Engineer: What surface does this nanobody cover on its target, a bacterial translation elongation factor EFTu-like domain-containing protein?

Analyst: It covers several strands and their adjoining loops, where a hydrophobic patch lies beside glutamates and histidines. The structures and outcomes here are all computed, with no affinity measurements behind them.

Engineer: Here are the sequences, each numbered sequentially, without an antibody numbering scheme.

Target: MPNEETQPPEEEKLIGEITHYFSNIEVAVIELSGALKVGDSIRIVGGVETDFTQTVESMEIEHEKVKEAKAGDSVGLKVSQKIREGYKVYKV

Starting nanobody: QVQLQESGGGLVQAGGSLRLSCAASGTSGSIKYMGWYRQAPGKEREFVAAIYDDGYKRYADSVKGRFTISRDNAKNTVYLQMNSLKPEDTAVYYCAVGERYYRFGGGELYWGQGTQVTVSS

Structure prediction before any mutation:
Amino acid sequence: MPNEETQPPEEEKLIGEITHYFSNIEVAVIELSGALKVGDSIRIVGGVETDFTQTVESMEIEHEKVKEAKAGDSVGLKVSQKIREGYKVYKV
Amino acid sequence: QVQLQESGGGLVQAGGSLRLSCAASGTSGSIKYMGWYRQAPGKEREFVAAIYDDGYKRYADSVKGRFTISRDNAKNTVYLQMNSLKPEDTAVYYCAVGERYYRFGGGELYWGQGTQVTVSS
């Protein structure tokens, strides 16, 4: 097909929701609804003022480091700003 | 050095219940993470459930709705109530504890010796 981009440029896809936050170590727990890999960029949006992007530098599922995770997994990863349960996570 | 004492395993009919306990001693600080893993013959050890010191809980999909994890922070003891047991739950169950929430927080897990759970059909 001559037109490989038949839609607007990639929109950010919702890939998860914050389900817990360990504020003393700045780790978010994210229940995933889409795939996520170390090296991806994510955008976290919630509340009145929270909207930021960061790279996933490492992830763990239940004390095991993983390079990738899929829908249905809950992953722990460090976040650069304070967040709350219910915030949405998008893959950029 | 952290020492773990597990109890509560045994033989039970399918549909039955067991309650596992694991007491931790010898810690120099608080225990942030307490969990249960299991290993069936010929399989890799798999996660079952975990509870954090703030009450946050995690479960493997295969046990959600049937197993309940709880802890007594004063006794550094974690419990696993296992209801509606199935033959596929047959395994050695291992208690694991961590003095950190995650490994990238500088933590390792300390492991118990395991307790056998056998579910007959």

The first mutant has Y56K and Y102D. In the binder, CDR2's Y56 lies against target H20 and V29, and CDR3's Y102 covers target F22, V27, E60 and G76. What happens?

Analyst: It is expected to be a weaker binder than the parent sequence, and it has no reliable pose. Charges probably suit these largely nonpolar contacts poorly, and D102 could repel target E60.

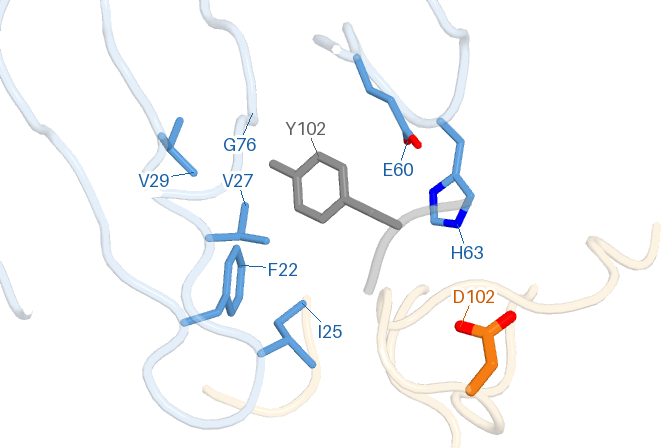
Y102D overlaid on the parent pose near target F22, V27 and E60, with the old side chain gray, the new one orange and target residues blue. These views use one predicted model apiece and draw its polar contacts as dashes; only those that persist from model to model count as bonds in the text.

Engineer: What about R58Y with Y101W? CDR2's R58 forms a salt bridge with target E62 and a hydrogen bond with S74, while CDR3's Y101 touches target F22 and I25.

Analyst: The prediction is a weaker binder, with uncertain placement. Tyrosine cannot supply the salt bridge, and tryptophan may be too bulky.

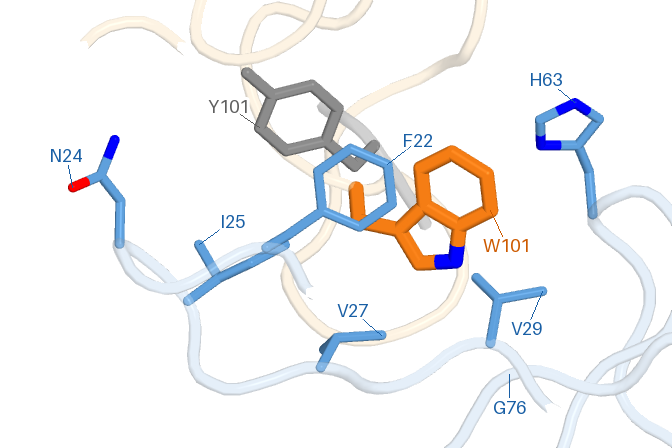
Y101W near target F22, N24 and I25.

Engineer: And Y52L with L109Y? CDR2's Y52 rests on target F22, and CDR3's L109 on target H63.

Analyst: This mutant is expected to bind more weakly, and its pose is unresolved. Leucine may fit F22 less well than a ring does, though either edit could be responsible.

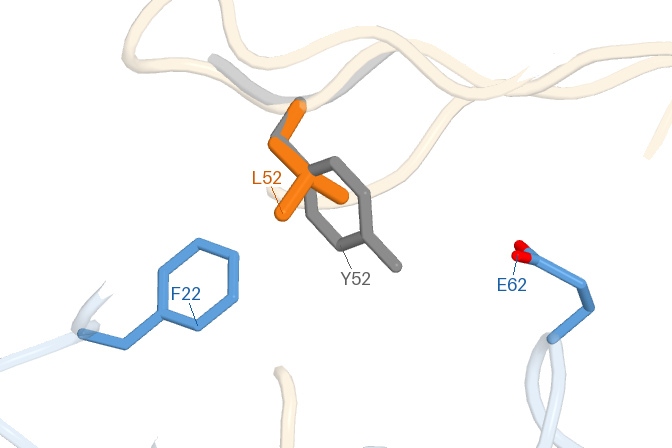
Y52L overlaid on the parent pose near target F22 and E62.

Engineer: Take D54L and Y56D, both in CDR2. D54 hydrogen-bonds to target H20, which Y56 also touches.

Analyst: A weaker binder is expected, with no dependable pose. Leucine cannot make that hydrogen bond, and aspartate probably covers H20 and V29 poorly.

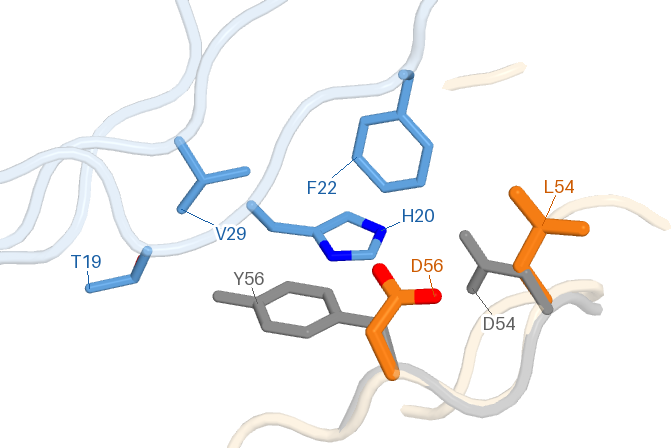
D54L and Y56D overlaid on the parent pose near target H20 and V29.

Engineer: How do R58H and Y102N fare, replacing the arginine paired with target E62 and the ring over target F22 and V27?

Analyst: They give a predicted weaker binder that cannot be placed reliably. Histidine is shorter than arginine and mostly neutral, and asparagine likely leaves the hydrophobic patch exposed.

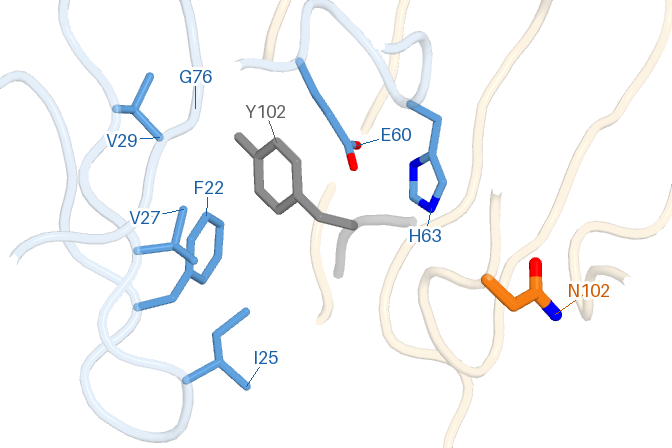
Y102N overlaid on the parent pose near target F22, V27 and E60.

Engineer: Next are Y101M and G105F in CDR3. Y101 touches target F22 and I25, while G105 has no steady contact.

Analyst: This is expected to be a much stronger binder, and it becomes the parent sequence. M101 keeps both contacts and adds a backbone hydrogen bond to target H63. F105 reaches target I25, V27 and K78. Binder D54 and Y56 now also touch F22, and binder Y102 touches I25. Fuller burial of the hydrophobic patch is a likely reason, though the credit belongs to the pair.

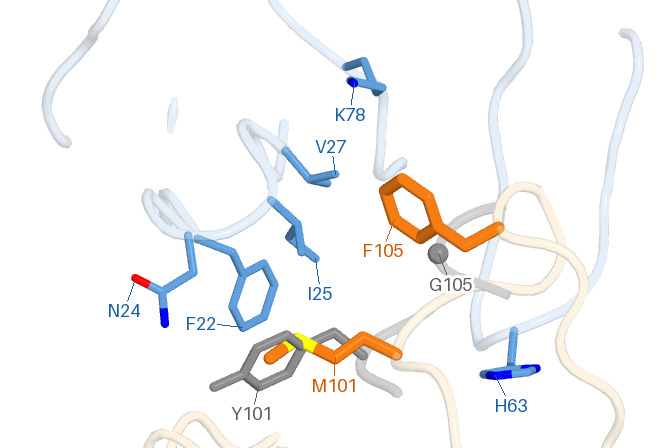
Y101M and G105F near target F22, I25, V27, H63 and K78.

Engineer: On that background, what of Y56F and R58Q? Y56 covers target H20, F22 and V29, and R58 still pairs with target E62.

Analyst: Expect a much weaker binder, without a trustworthy pose. Phenylalanine keeps the ring, so losing the salt bridge is a plausible cause, but the missing hydroxyl may matter too.

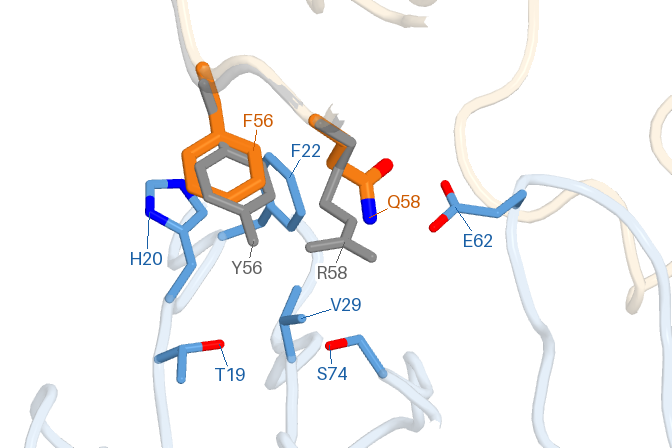
Y56F and R58Q overlaid on the parent pose near target H20, V29 and E62.

Engineer: And R58L with Y102I? R58 meets target E62, and Y102 spans target F22, I25, V27, E60 and G76.

Analyst: The mutant is predicted to be a far weaker binder, its position unsettled. Leucine offers E62 no countercharge, and branched isoleucine probably cannot span what a flat ring does.

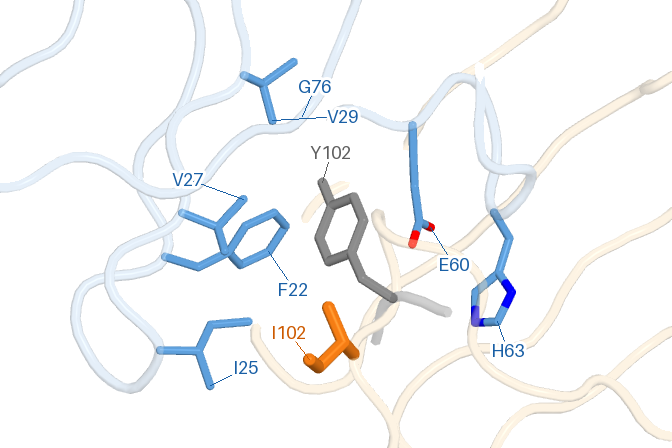
Y102I overlaid on the parent pose near target F22, I25 and V27.

Engineer: Consider Y52F and R100E. Y52 leans on target F22, and CDR3's R100 makes a backbone hydrogen bond to target H63.

Analyst: A stronger binder is expected, so both edits carry forward into the parent sequence. F52 and E100 keep those same contacts, which suggests that neither contact needs the old hydroxyl or positive charge. The contacts don't explain the gain.

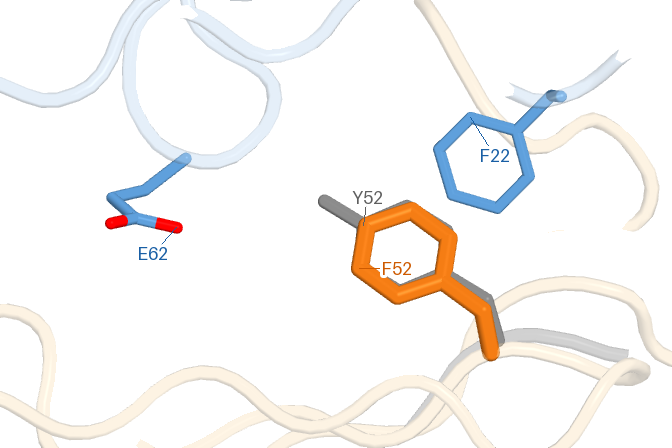
Y52F near target F22 and E62.

Engineer: What about F52W and Y56V? Both old rings touch target F22, and Y56 also meets H20 and V29.

Analyst: That makes a much weaker binder in the prediction, with no clear pose. Tryptophan may crowd F22, while valine may fall short of it.

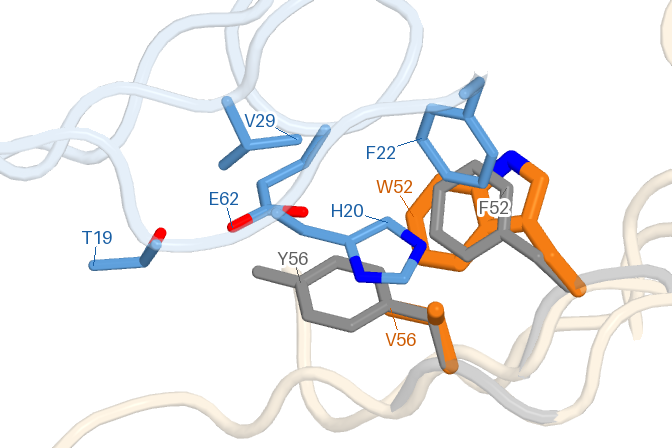
F52W and Y56V overlaid on the parent pose near target H20, F22 and V29.

Engineer: Then Y56S and Y102Q, at the tyrosines that share target F22?

Analyst: A far weaker binder is expected, and its placement is doubtful. These smaller polar side chains would probably leave much of the hydrophobic patch uncovered.

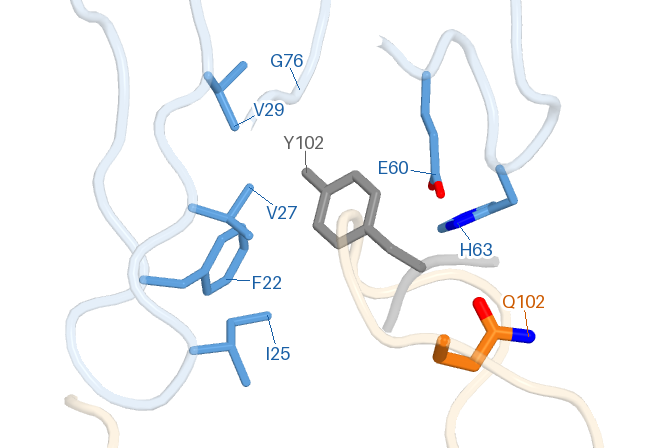
Y102Q near target F22, I25 and V27.

Engineer: How about F52L and F104P? F52 touches target F22. CDR3's F104 lies over target E60 and G76, with a backbone hydrogen bond to E60.

Analyst: The pair is expected to give a much weaker binder, with no credible pose. Both rings lose their aromatic character, and proline lacks a backbone NH, so it may disrupt the bonding to E60.

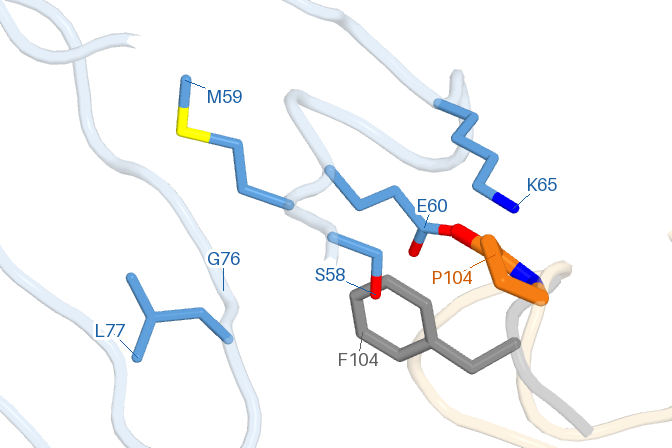
F104P near target S58, E60 and G76.

Engineer: What do R103V and F105Y do in CDR3? R103 touches target H63 and K65 and bonds through its backbone to target E60. F105 covers target I25 and V27.

Analyst: Predicted binding is about the same, and the parent sequence stays. V103 keeps those contacts and also rests against E60. Y105 keeps its contacts, touches target K78 and hydrogen-bonds to the backbone of I25. Binder E100 loses its bond to H63, so gains and losses may cancel.

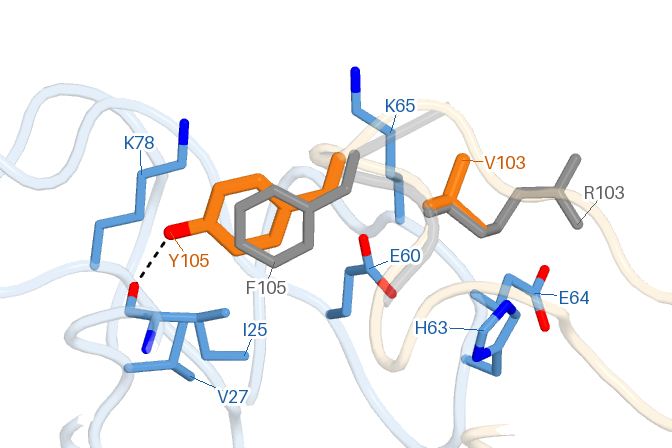
R103V and F105Y near target I25, V27, E60, H63 and K78.

Engineer: And D54G with Y102D? D54 bonds to target H20 and touches F22, while Y102 stretches from target F22 to E60.

Analyst: This should be a much weaker binder by the predictions, which find no firm pose. Glycine removes the side chain that meets H20, and aspartate probably suits neither the hydrophobic patch nor acidic E60.

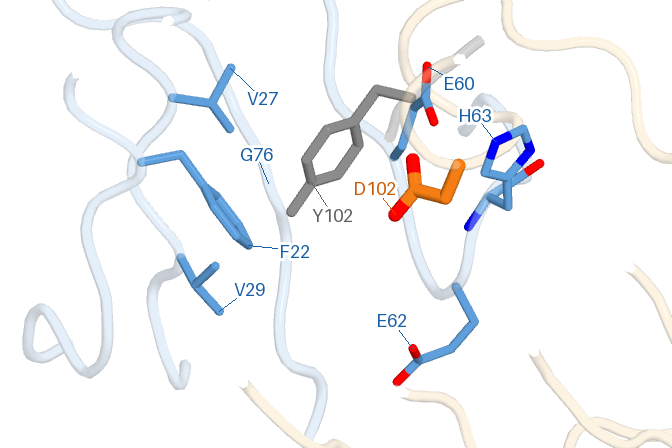
Y102D overlaid on the parent pose near target F22, V27 and E60.

Engineer: Take F104W and G107Y in CDR3. F104 sits on target E60 and G76, and G107 only grazes target H63.

Analyst: They are expected to make a far weaker binder, with its pose undetermined. Either larger side chain could crowd the interface, and losing glycine may strain the loop.

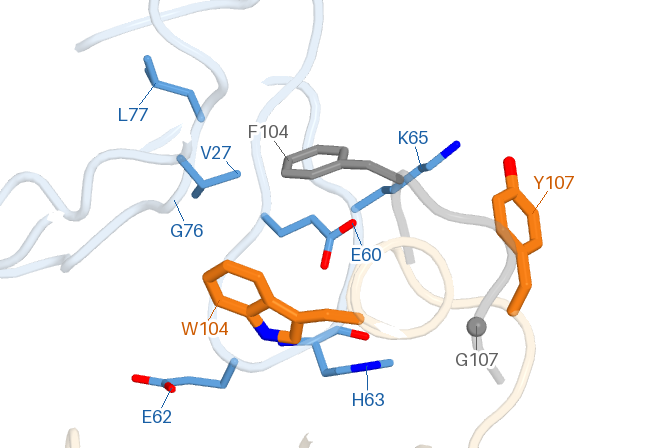
F104W and G107Y overlaid on the parent pose near target E60, H63 and G76.

Engineer: What of F52M and Y56W, where both old rings meet target F22?

Analyst: Here the expectation is a much weaker binder that lacks a reliable placement. Methionine gives up a flat face, and tryptophan may not fit beside target H20 and V29.

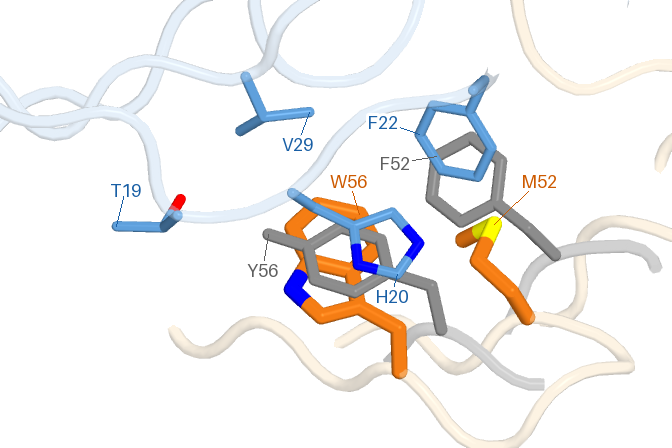
F52M and Y56W near target H20, F22 and V29.

Engineer: And M101Y with Y102F? Both old residues touch target F22 and I25. M101 also bonds to target H63, and Y102 extends to target V27, E60 and G76.

Analyst: The mutant is expected to be a weaker binder. Most contacts survive, but Y101 lacks the backbone bond to H63, F102 no longer reaches G76, and binder Y56 loses F22. Flexible methionine or the tyrosine hydroxyl may help seat the loop.

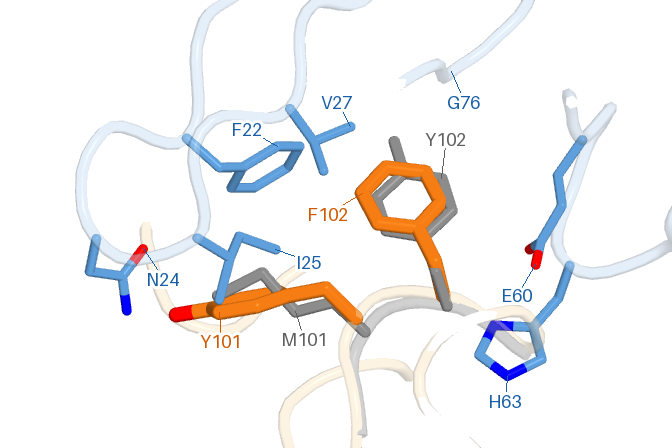
M101Y and Y102F near target F22, I25, H63 and G76.

Engineer: How about Y56R and F104W? Y56 covers target H20, F22 and V29, and F104 covers target E60 and G76.

Analyst: A much weaker binder is predicted, with no convincing pose. Arginine puts charge on a largely nonpolar surface, and tryptophan may be too large for the space over G76.

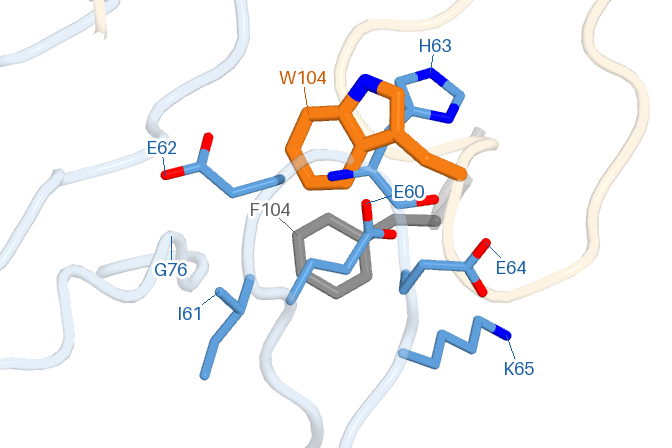
F104W overlaid on the parent pose near target E60, K65 and G76.

Engineer: Which design comes out best overall?

Analyst: It is the one carrying Y52F, R100E, Y101M and G105F. It is expected to be a much stronger binder than the starting nanobody, and its predicted interface is moderately confident.

Final sequence: QVQLQESGGGLVQAGGSLRLSCAASGTSGSIKYMGWYRQAPGKEREFVAAIFDDGYKRYADSVKGRFTISRDNAKNTVYLQMNSLKPEDTAVYYCAVGEEMYRFFGGELYWGQGTQVTVSS

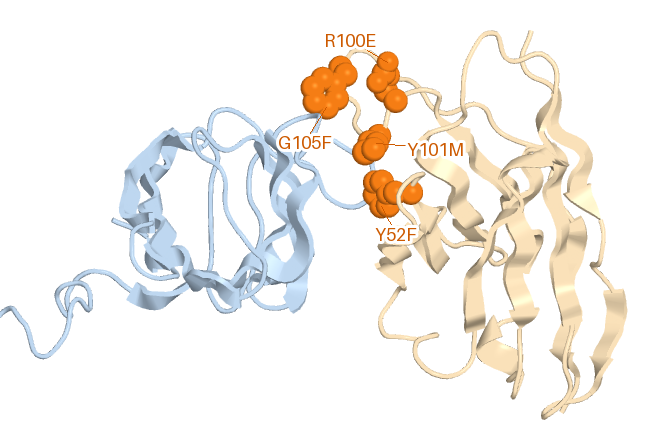
The final complex, with the target pale blue, the binder pale orange and side chains that differ from the start as orange spheres.

Engineer: So what does this target want from a binder?

Analyst: The predictions favor broad hydrophobic cover of target F22, I25, V27 and V29. The binder supplies it through phenylalanine at 52, tyrosines at 56 and 102, methionine at 101, and phenylalanine or tyrosine at 105, with F104 over target G76.

Around that patch, they favor binder D54 bonding to target H20, binder R58 pairing with target E62, and CDR3 backbone bonds to target E60 and H63. The binder's unedited Y33, Y37 and F47 add contacts at target H63 and E62. Binder position 103 seems tolerant, perhaps because its bond uses the backbone.

They disfavor replacing binder Y56 or Y102, especially with small or charged residues, removing R58, putting leucine, methionine or tryptophan at 52, and putting proline or tryptophan at 104. Because the edits come in pairs, each single-position preference remains an inference.